# Side-chain substitutions in a minibinder for a Streptomyces LysM protein

Target, a LysM peptidoglycan-binding domain-containing protein from Streptomyces (possibly one domain of it): MKKGDTLSGIAAAHKTTVATLVSLNGLKDPNKLAVGQKLKVAGSASKPATPSAPQYEPFPGAAFFHGGRHSPIITAMGRRLVAEGCGKYATGPGPNWTKKDQASYAAWQRKLGYSGADADGIPGKSSWDKLRVPKS

Starting minibinder, 94 residues: DFFFFFFFLFIFLELLKLYKKSKNKKKMKKEMKKFFLDAYEMYYKMMKSLKEMRAEARKEGDKEKVKEIEKMMEEVLKEIDEVYDAQEMFDALQ

A model of the two together, with the target as the first chain:
């Protein structure tokens, strides 16, 4: 999805919603968006993109996931891993990052086709986005 | 790689000695928690750097360098497991 980096020269400095609104149309320049672009809002067939995809948790960064981290994001992640058949939990997923979370994530990476050193159980943006973790 | 692990182990054992001698266990638990967090952060930064180096080596078609980097990545993962084990050991003392 093209983000509104170009449009963010206006919208992101003032409002993030406008920047993501143009993502459907791939606009690069706020001054060019009205005339030269086909906006998908014609006939209300296009749904405006919501900022930060509110139905899914954005990737919090790989450094988020370590022993000792406590977060509802980890529970939400773990529930998705179990739903994908990748859970390695003894008593189910919880909010604390443990070896079981890392093992479960590695199984998800293997399901996505990663192998060897790429299936290390350390979350990355690509595999995270494909997991579709709900916002907590 | 061995130096990072020996450094971690040495510091962990010294902190554990201080924990056992301390009259303020809550303060030492906080110090131990920070030590584990710093160790995890260091290893994850190392993994990130190795993955970037591997991506570059793959782009250049240098299969021998990719293989060498992947061995380093495996060693870092083993060391992360040792941090998990040390943390579990310390938690069991509570």
């Amino acid at each position: 999805m093209k983000k509104g980096d170009t449009l963010s020269g206006i919208a992101a400095a003032h409002k993030t919603t406008v920047a993501t609104l143009v993502s459907l149309n791939g606009l690069k320049d706020p001054n060019k968006l009205a005339v030269g672009q086909k906006l998908k809002v014609a006939g209300s067939a296009s749904k405006p993109a919501t900022p930060s995809a509110p139905q899914y948790e954005p990737f919090p960064g790989a450094a988020f996931f370590h022993g000792g981290r406590h977060s509802p994001i980890i529970t939400a992640m773990g529930r998705r891993l179990v739903a994908e058949g990748c859970g390695k939990y003894a008593t189910g997923p919880g909010p604390n990052w443990t070896k079981k979370d890392q093992a479960s994530y590695a199984a998800w990476q293997r399901k996505l086709g990663y192998s060897g050193a790429d299936a290390d159980g350390i979350p990355g943006k690509s595999s995270w986005d494909k997991l579709r973790v709900p916002k907590s | 790689d061995f130096f990072f692990f020996f450094f971690f182990l040495f510091i962990f054992l010294e902190l554990l000695k201080l924990y056992k001698k301390s009259k303020n266990k809550k303060k030492m638990k906080k110090e131990m928690k920070k030590f584990f967090l710093d160790a995890y952060e260091m290893y994850y930064k190392m993994m990130k750097s190795l993955k970037e180096m591997r991506a570059e080596a793959r782009k250049e078609g240098d299969k021998e360098k990719v293989k060498e980097i992947e061995k380093m990545m495996e060693e870092v993962l083993k060391e992360i497991d040792e941090v998990y084990d040390a943390q579990e050991m310390f938690d069991a003392l509570q």

The target site consists mostly of loops. It spans a stretch from Ala62 to Gly68, a patch where Trp97 and Thr98 adjoin helical Lys99 and Gln102, and a loop bearing Ala117, Asp118, Asp120 and Ile122. The binder meets it with helices 2 and 3.

All structures, and all judgments of whether binding rises, falls or holds, are computed rather than measured. Each mutant is built on and compared with the reference, the best design up to that point.

## Helix 2 and the target loops

The substitution p.Met47Ile is predicted to be indistinguishable from the reference, which stays in place. Binder Met47 lies against target Ile122, and isoleucine does the same. This nonpolar contact seems to accept either a flexible or a branched side chain.

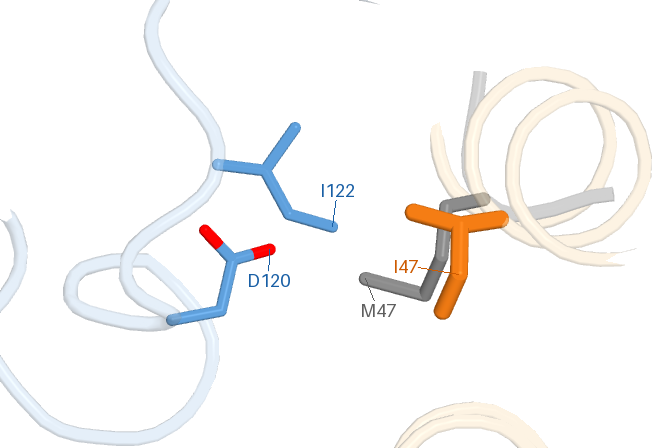
Binder p.Met47Ile near target Asp120 and Ile122, with the old side chain in gray, the new one in orange and target residues in blue. Dashes in these pictures mark polar contacts in a single prediction; some don't hold up in repeat predictions, and the text doesn't count them.

The modelled effect of p.Tyr40Leu is to weaken binding, and it is dropped. Binder Tyr40 rests against target His66 and Gly67, whereas the mutant cannot be placed with confidence. Glycine leaves the backbone exposed, and leucine may suit that surface poorly, having neither a flat ring nor a polar group.

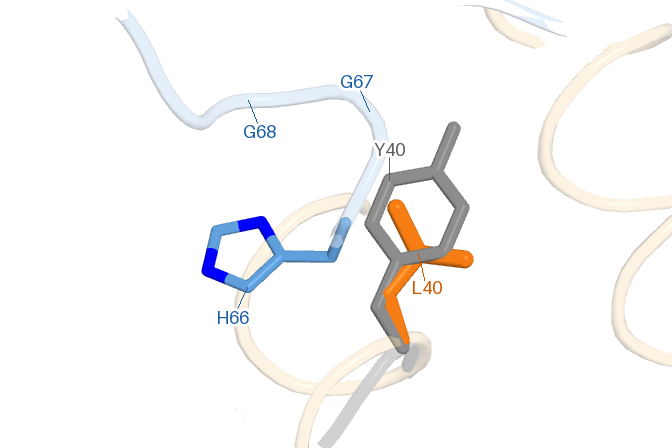
Binder p.Tyr40Leu beside target His66, Gly67 and Gly68.

## Helix 3 and the Trp97–Gln102 patch

With p.Tyr84Val, predicted affinity falls sharply, so tyrosine stays. Binder Tyr84 hydrogen-bonds to target Trp97 and Gln102 and lies against both, as well as Lys99. The mutant has no reliable pose, but short, nonpolar valine presumably can neither span this patch nor replace those bonds.

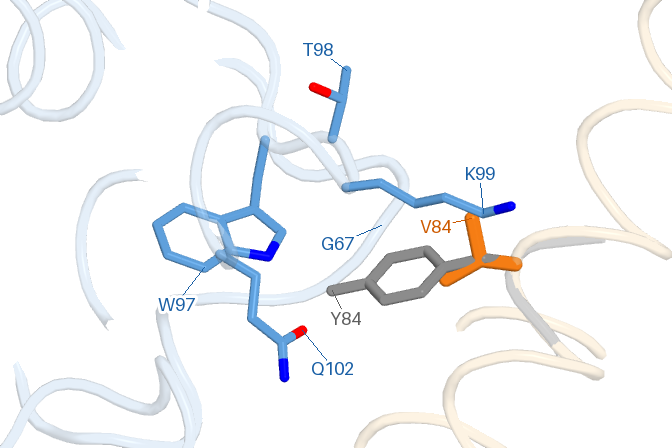
Binder p.Tyr84Val, laid onto the reference pose, with target Gly67, Trp97, Thr98, Lys99 and Gln102.

Taken together, p.Asp85Gln + p.Gln87Arg appear to disfavor binding in the model, and neither is kept. In the reference, binder Asp85 forms a salt bridge with target Lys99, while binder Gln87 grazes target Gly67 and Gly68. The mutant's placement is uncertain. Losing the negative charge opposite Lys99 is a plausible cost, but it cannot be separated from the arrival of arginine.

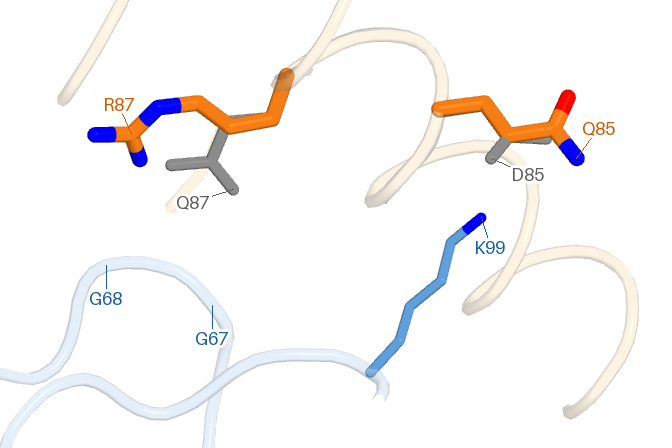
Binder p.Asp85Gln + p.Gln87Arg, laid onto the reference pose, with target Gly67, Gly68 and Lys99.

## Helix 2 opposite His66

Introducing p.Glu41Leu gives a large predicted improvement in binding, and this mutant becomes the reference. Binder Glu41 has no lasting contact with the target, whereas Leu41 settles against target His66. Binder Tyr44 also gains contact with target Ala63. Leucine probably covers the histidine ring without the cost of stripping water from a carboxylate.

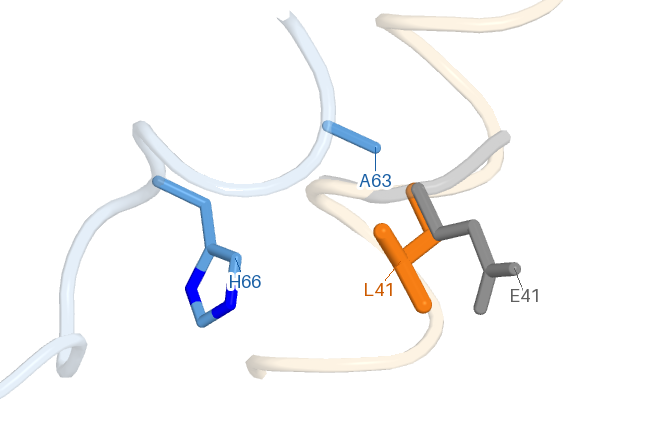
Binder p.Glu41Leu with target Ala63 and His66.

## Position 84 and the Trp97–Gln102 patch

According to the prediction, the p.Tyr84Gln mutant binds worse than the reference, and it is set aside. Binder Tyr84 hydrogen-bonds to target Trp97 and Gln102 and lies along Trp97, Thr98 and Lys99. Glutamine retains only the Lys99 contact. The pose shifts, and binder Tyr44 now touches target Phe65 and hydrogen-bonds to its backbone, without making up the loss. Polarity alone does not seem to replace the tyrosine.

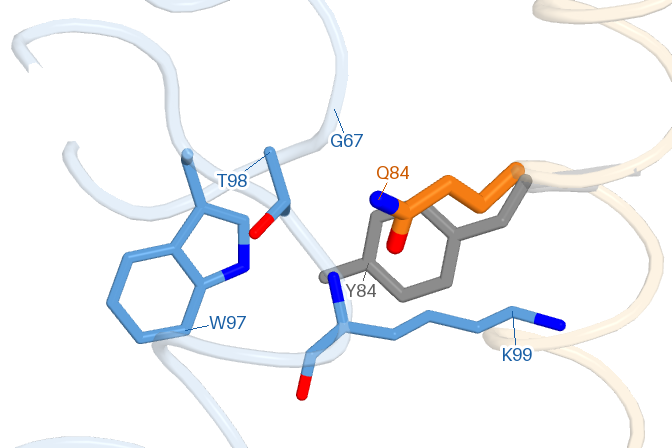
Binder p.Tyr84Gln, with the old binder laid onto the new pose, beside target Gly67, Trp97, Thr98 and Lys99.

## Helix 2 away from the site

The p.Lys27Glu mutant probably binds like the reference, going by the model, and is not carried forward. Neither side chain holds a contact with the target, which likely explains why the charge reversal is tolerated. Elsewhere, binder Tyr44 trades target Ala62 and Ala63 for His66 and Ile122.

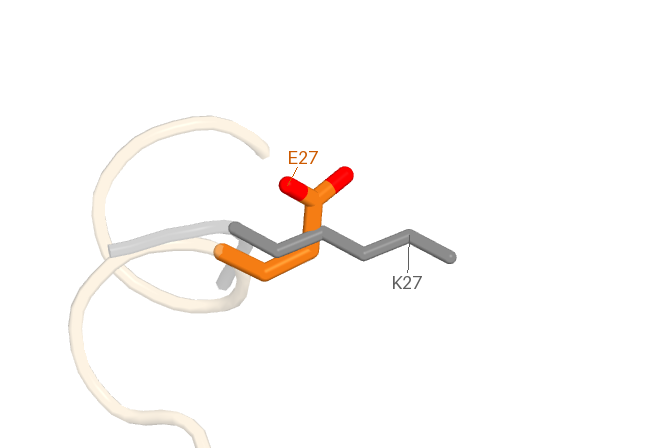
Binder p.Lys27Glu, with no target residue close enough to be drawn.

## Along helix 3

The computed effect of p.Ile80Glu + p.Asp85Glu is to weaken binding greatly, and both are discarded. In the reference, binder Ile80 brushes target Gln102 and binder Asp85 pairs with target Lys99. No dependable pose emerges for the mutant. Glu80 may put a charge where it is poorly solvated, or the longer Glu85 may misalign the salt bridge. Neither is tested alone.

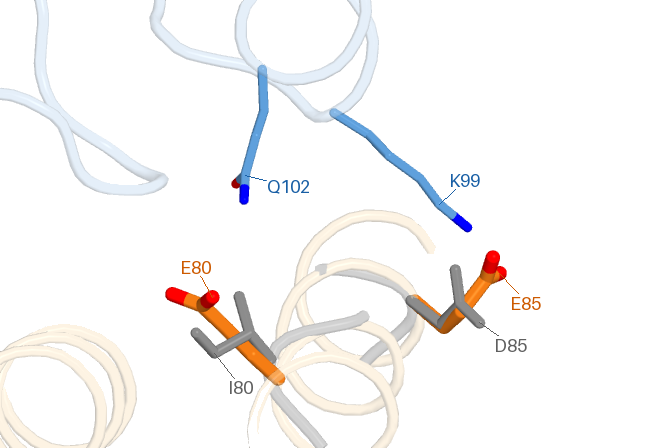
Binder p.Ile80Glu + p.Asp85Glu, laid onto the reference pose, with target Lys99 and Gln102.

With p.Glu70Asp + p.Leu77Thr, predicted affinity drops steeply, and the reference stands. Binder Asp70 keeps the contact that Glu70 makes with target Ala117. Binder Leu77 rests against target Asp120, but threonine only skims Asp120 and Gln102. The looser fit may contribute, as may the lower helix propensity of both new residues.

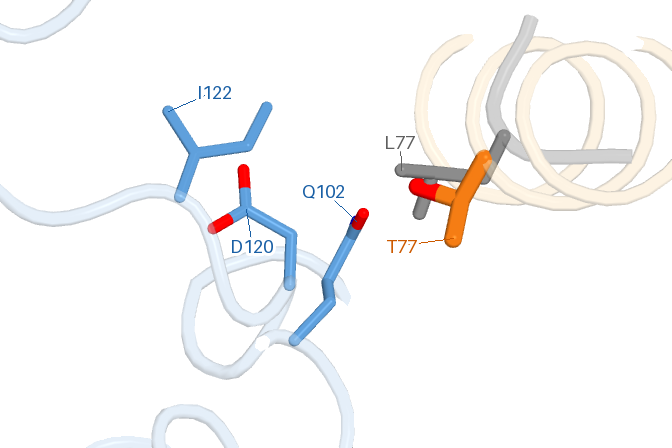
The p.Leu77Thr substitution of this mutant, with target Gln102, Asp120 and Ile122.

## Helix 2 opposite Ala62–His66

Taken on its own, p.Lys48Arg appears to favor binding in the model, and it joins the reference. Binder Lys48 makes no persistent target contact, while arginine lies across target Ala62 and Ala63. Binder Tyr44 leaves these alanines for target Phe65 and His66 and hydrogen-bonds to Trp97. Binder Tyr84 loses its packing against Trp97. As the charge is unchanged, the gain probably reflects arginine's reach and flat guanidinium group, perhaps helped by the rearrangement.

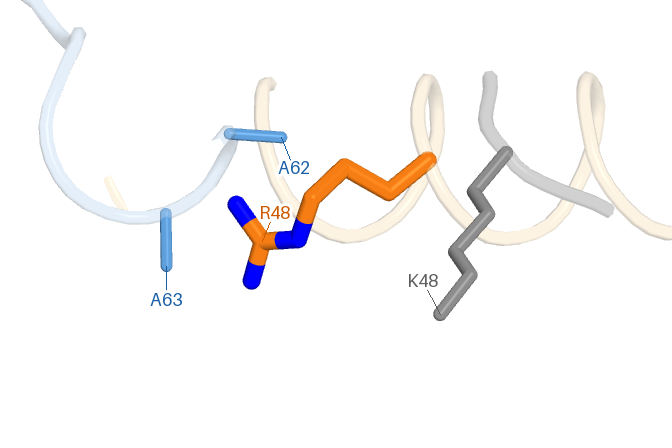
Binder p.Lys48Arg with target Ala62 and Ala63.

Introducing p.Leu41His + p.Arg48Val brings a large predicted decline in binding, so Leu41 and Arg48 remain. Binder His41 only grazes target His66, where leucine sits snugly, and Val48 loses arginine's contact with target Ala62 and Ala63. The result is consistent with a need for nonpolar cover at 41 and length at 48, though their shares are unknown.

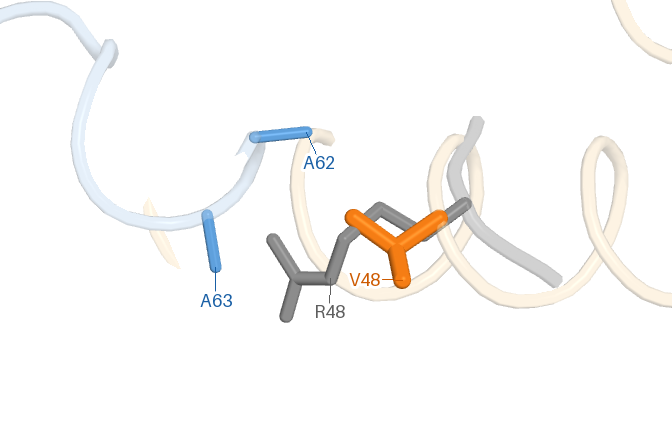
The p.Arg48Val substitution of this mutant, with target Ala62 and Ala63.

## Helix 3 at positions 84 and 73

According to the prediction, the p.Tyr84His mutant binds far worse than the reference, and it is not retained. Binder Tyr84 here touches target Gly67, Thr98 and Lys99 and hydrogen-bonds to Trp97. Histidine keeps the Lys99 contact and bonds to Gln102 instead.

On helix 2, binder Leu37 and Tyr40 take over target His66 from Leu41 and Tyr44. Leu41 moves to target Ala63, and Tyr44 loses its bond to Trp97. Since valine, glutamine and histidine all fall short, position 84 seems to need tyrosine's combination of a broad ring and a far-reaching hydroxyl.

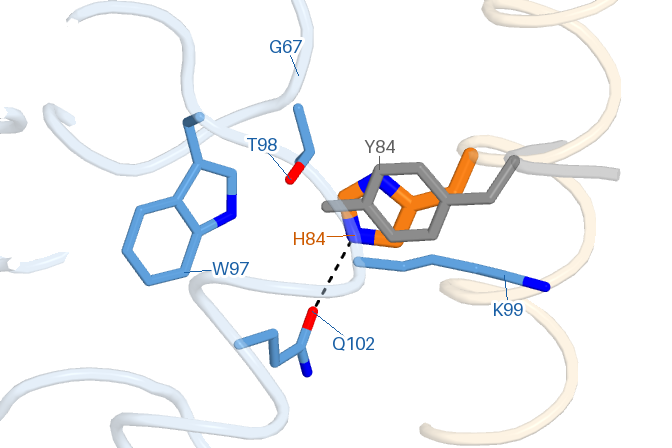
Binder p.Tyr84His with target Gly67, Trp97, Thr98, Lys99 and Gln102.

The p.Met73Leu mutant is expected to be about as tight as the reference, so methionine stays. Both side chains make only glancing contact with target Ala117, and exchanging similar nonpolar residues at this margin appears to matter little.

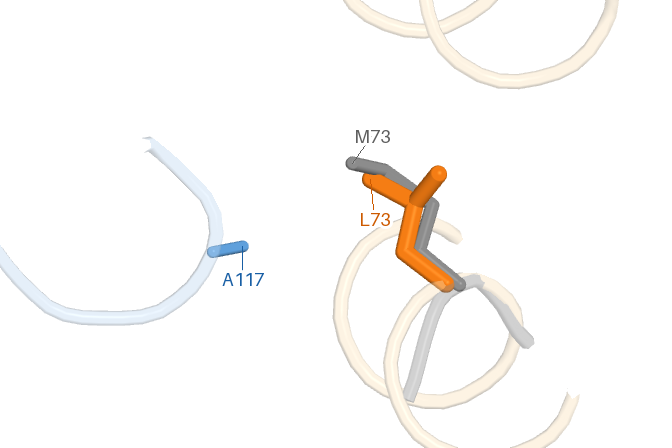
Binder p.Met73Leu with target Ala117.

## The glycine loop and the Ala117–Ile122 loop

The modelled effect of p.Tyr40Asn is to leave binding about as it is, and Tyr40 is retained. Binder Tyr40 lies against target Gly67, whereas asparagine hydrogen-bonds to that residue's backbone. Elsewhere, binder Tyr44 gains contact with target Trp97, binder Met47 with target Asp120, and binder Glu88 forms a salt bridge with target Lys99. Binder Tyr84 loses target Gly67 and its bond to Trp97.

The exposed backbone seems to accept either a ring or a hydrogen-bonding partner. Leucine offers neither, although it was tested on an earlier reference.

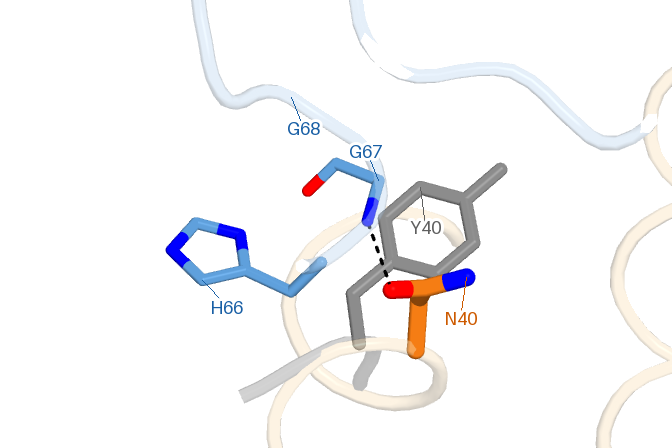
Binder p.Tyr40Asn with target His66, Gly67 and Gly68.

With p.Tyr44Ser + p.Glu74Leu, predicted affinity rises, and both enter the reference. Binder Tyr44 touches target Phe65, His66 and Ile122 and hydrogen-bonds to Trp97 and Gln102, while serine merely brushes Phe65 and His66. Binder Leu74 meets target Ala117, where Glu74 has no stable contact, and binder Tyr84 loses touch with target Gly67.

Leucine may help by adding nonpolar surface and removing a negative charge near an acidic loop. The contacts do not explain why losing Tyr44 is tolerated, and neither substitution can be credited alone.

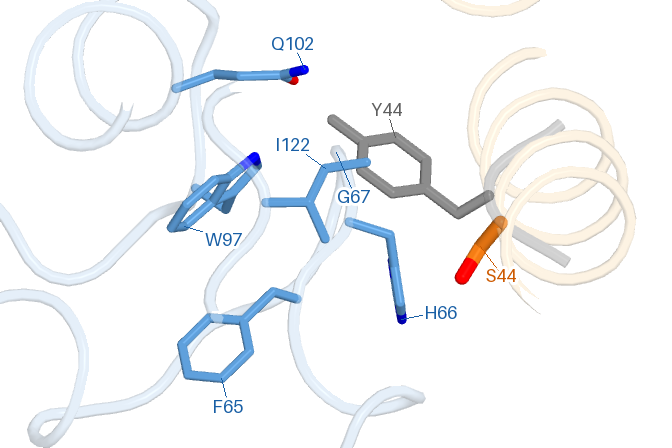
The p.Tyr44Ser substitution of this mutant, with target Phe65, His66, Gly67, Trp97, Gln102 and Ile122.

As a pair, p.Arg48Gln + p.Leu77Phe appear to disfavor binding in the model, and neither is adopted. Binder Gln48 keeps target Ala63 but loses arginine's contact with Ala62. Binder Phe77 adds target Ile122 to the Asp120 contact made by leucine. Binder Leu37 gains target Gly68, while Leu74 parts from target Ala117. Shorter reach at 48 or crowding by the ring at 77 could each account for the decline.

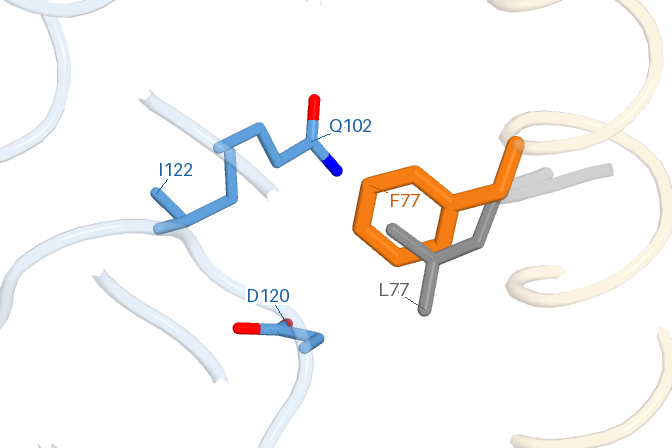
The p.Leu77Phe substitution of this mutant, with target Gln102, Asp120 and Ile122.

## The resulting interface

The best design overall carries p.Glu41Leu + p.Tyr44Ser + p.Lys48Arg + p.Glu74Leu. It is predicted to bind far better than the starting design, and its interface is modelled with confidence.

Final sequence: DFFFFFFFLFIFLELLKLYKKSKNKKKMKKEMKKFFLDAYLMYSKMMRSLKEMRAEARKEGDKEKVKEIEKMMLEVLKEIDEVYDAQEMFDALQ

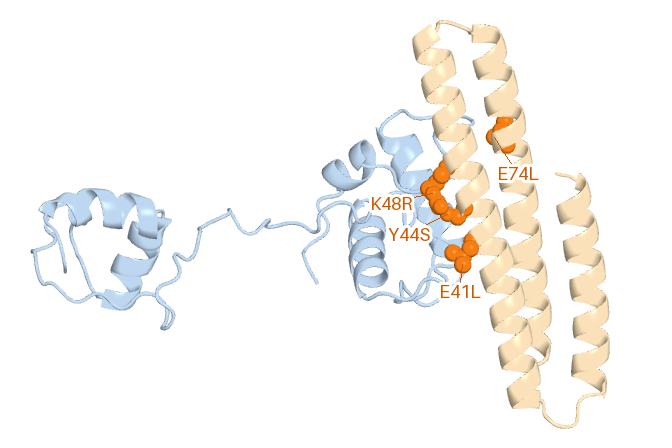
The whole final complex, with the target in pale blue, the binder in pale orange and side chains that differ from the start as orange spheres.

On helix 3, the predictions favor tyrosine at binder position 84, hydrogen-bonded to target Trp97 and Gln102 and lying along Thr98 and Lys99. On helix 2, they favor leucine at 41 against target His66 and arginine at 48 across target Ala62 and Ala63. Position 40 accepts tyrosine or asparagine opposite target Gly67, and positions 47 and 73 tolerate the conservative nonpolar exchanges tried.

Other preferences rest on paired substitutions: serine at 44 together with leucine at 74 near target Ala117, leucine at 77 against target Asp120, and aspartate at 85 opposite target Lys99. Binder Lys51 forms a salt bridge with target Asp120, and binder Arg54 and Arg58 do so with target Asp118, though these positions are untested.

The predictions argue against smaller residues at 84, leucine at 40 and glutamate at 41. With less certainty, they also discourage shortening Arg48, changing the size of Leu77, replacing Asp85 or placing a charge at 80.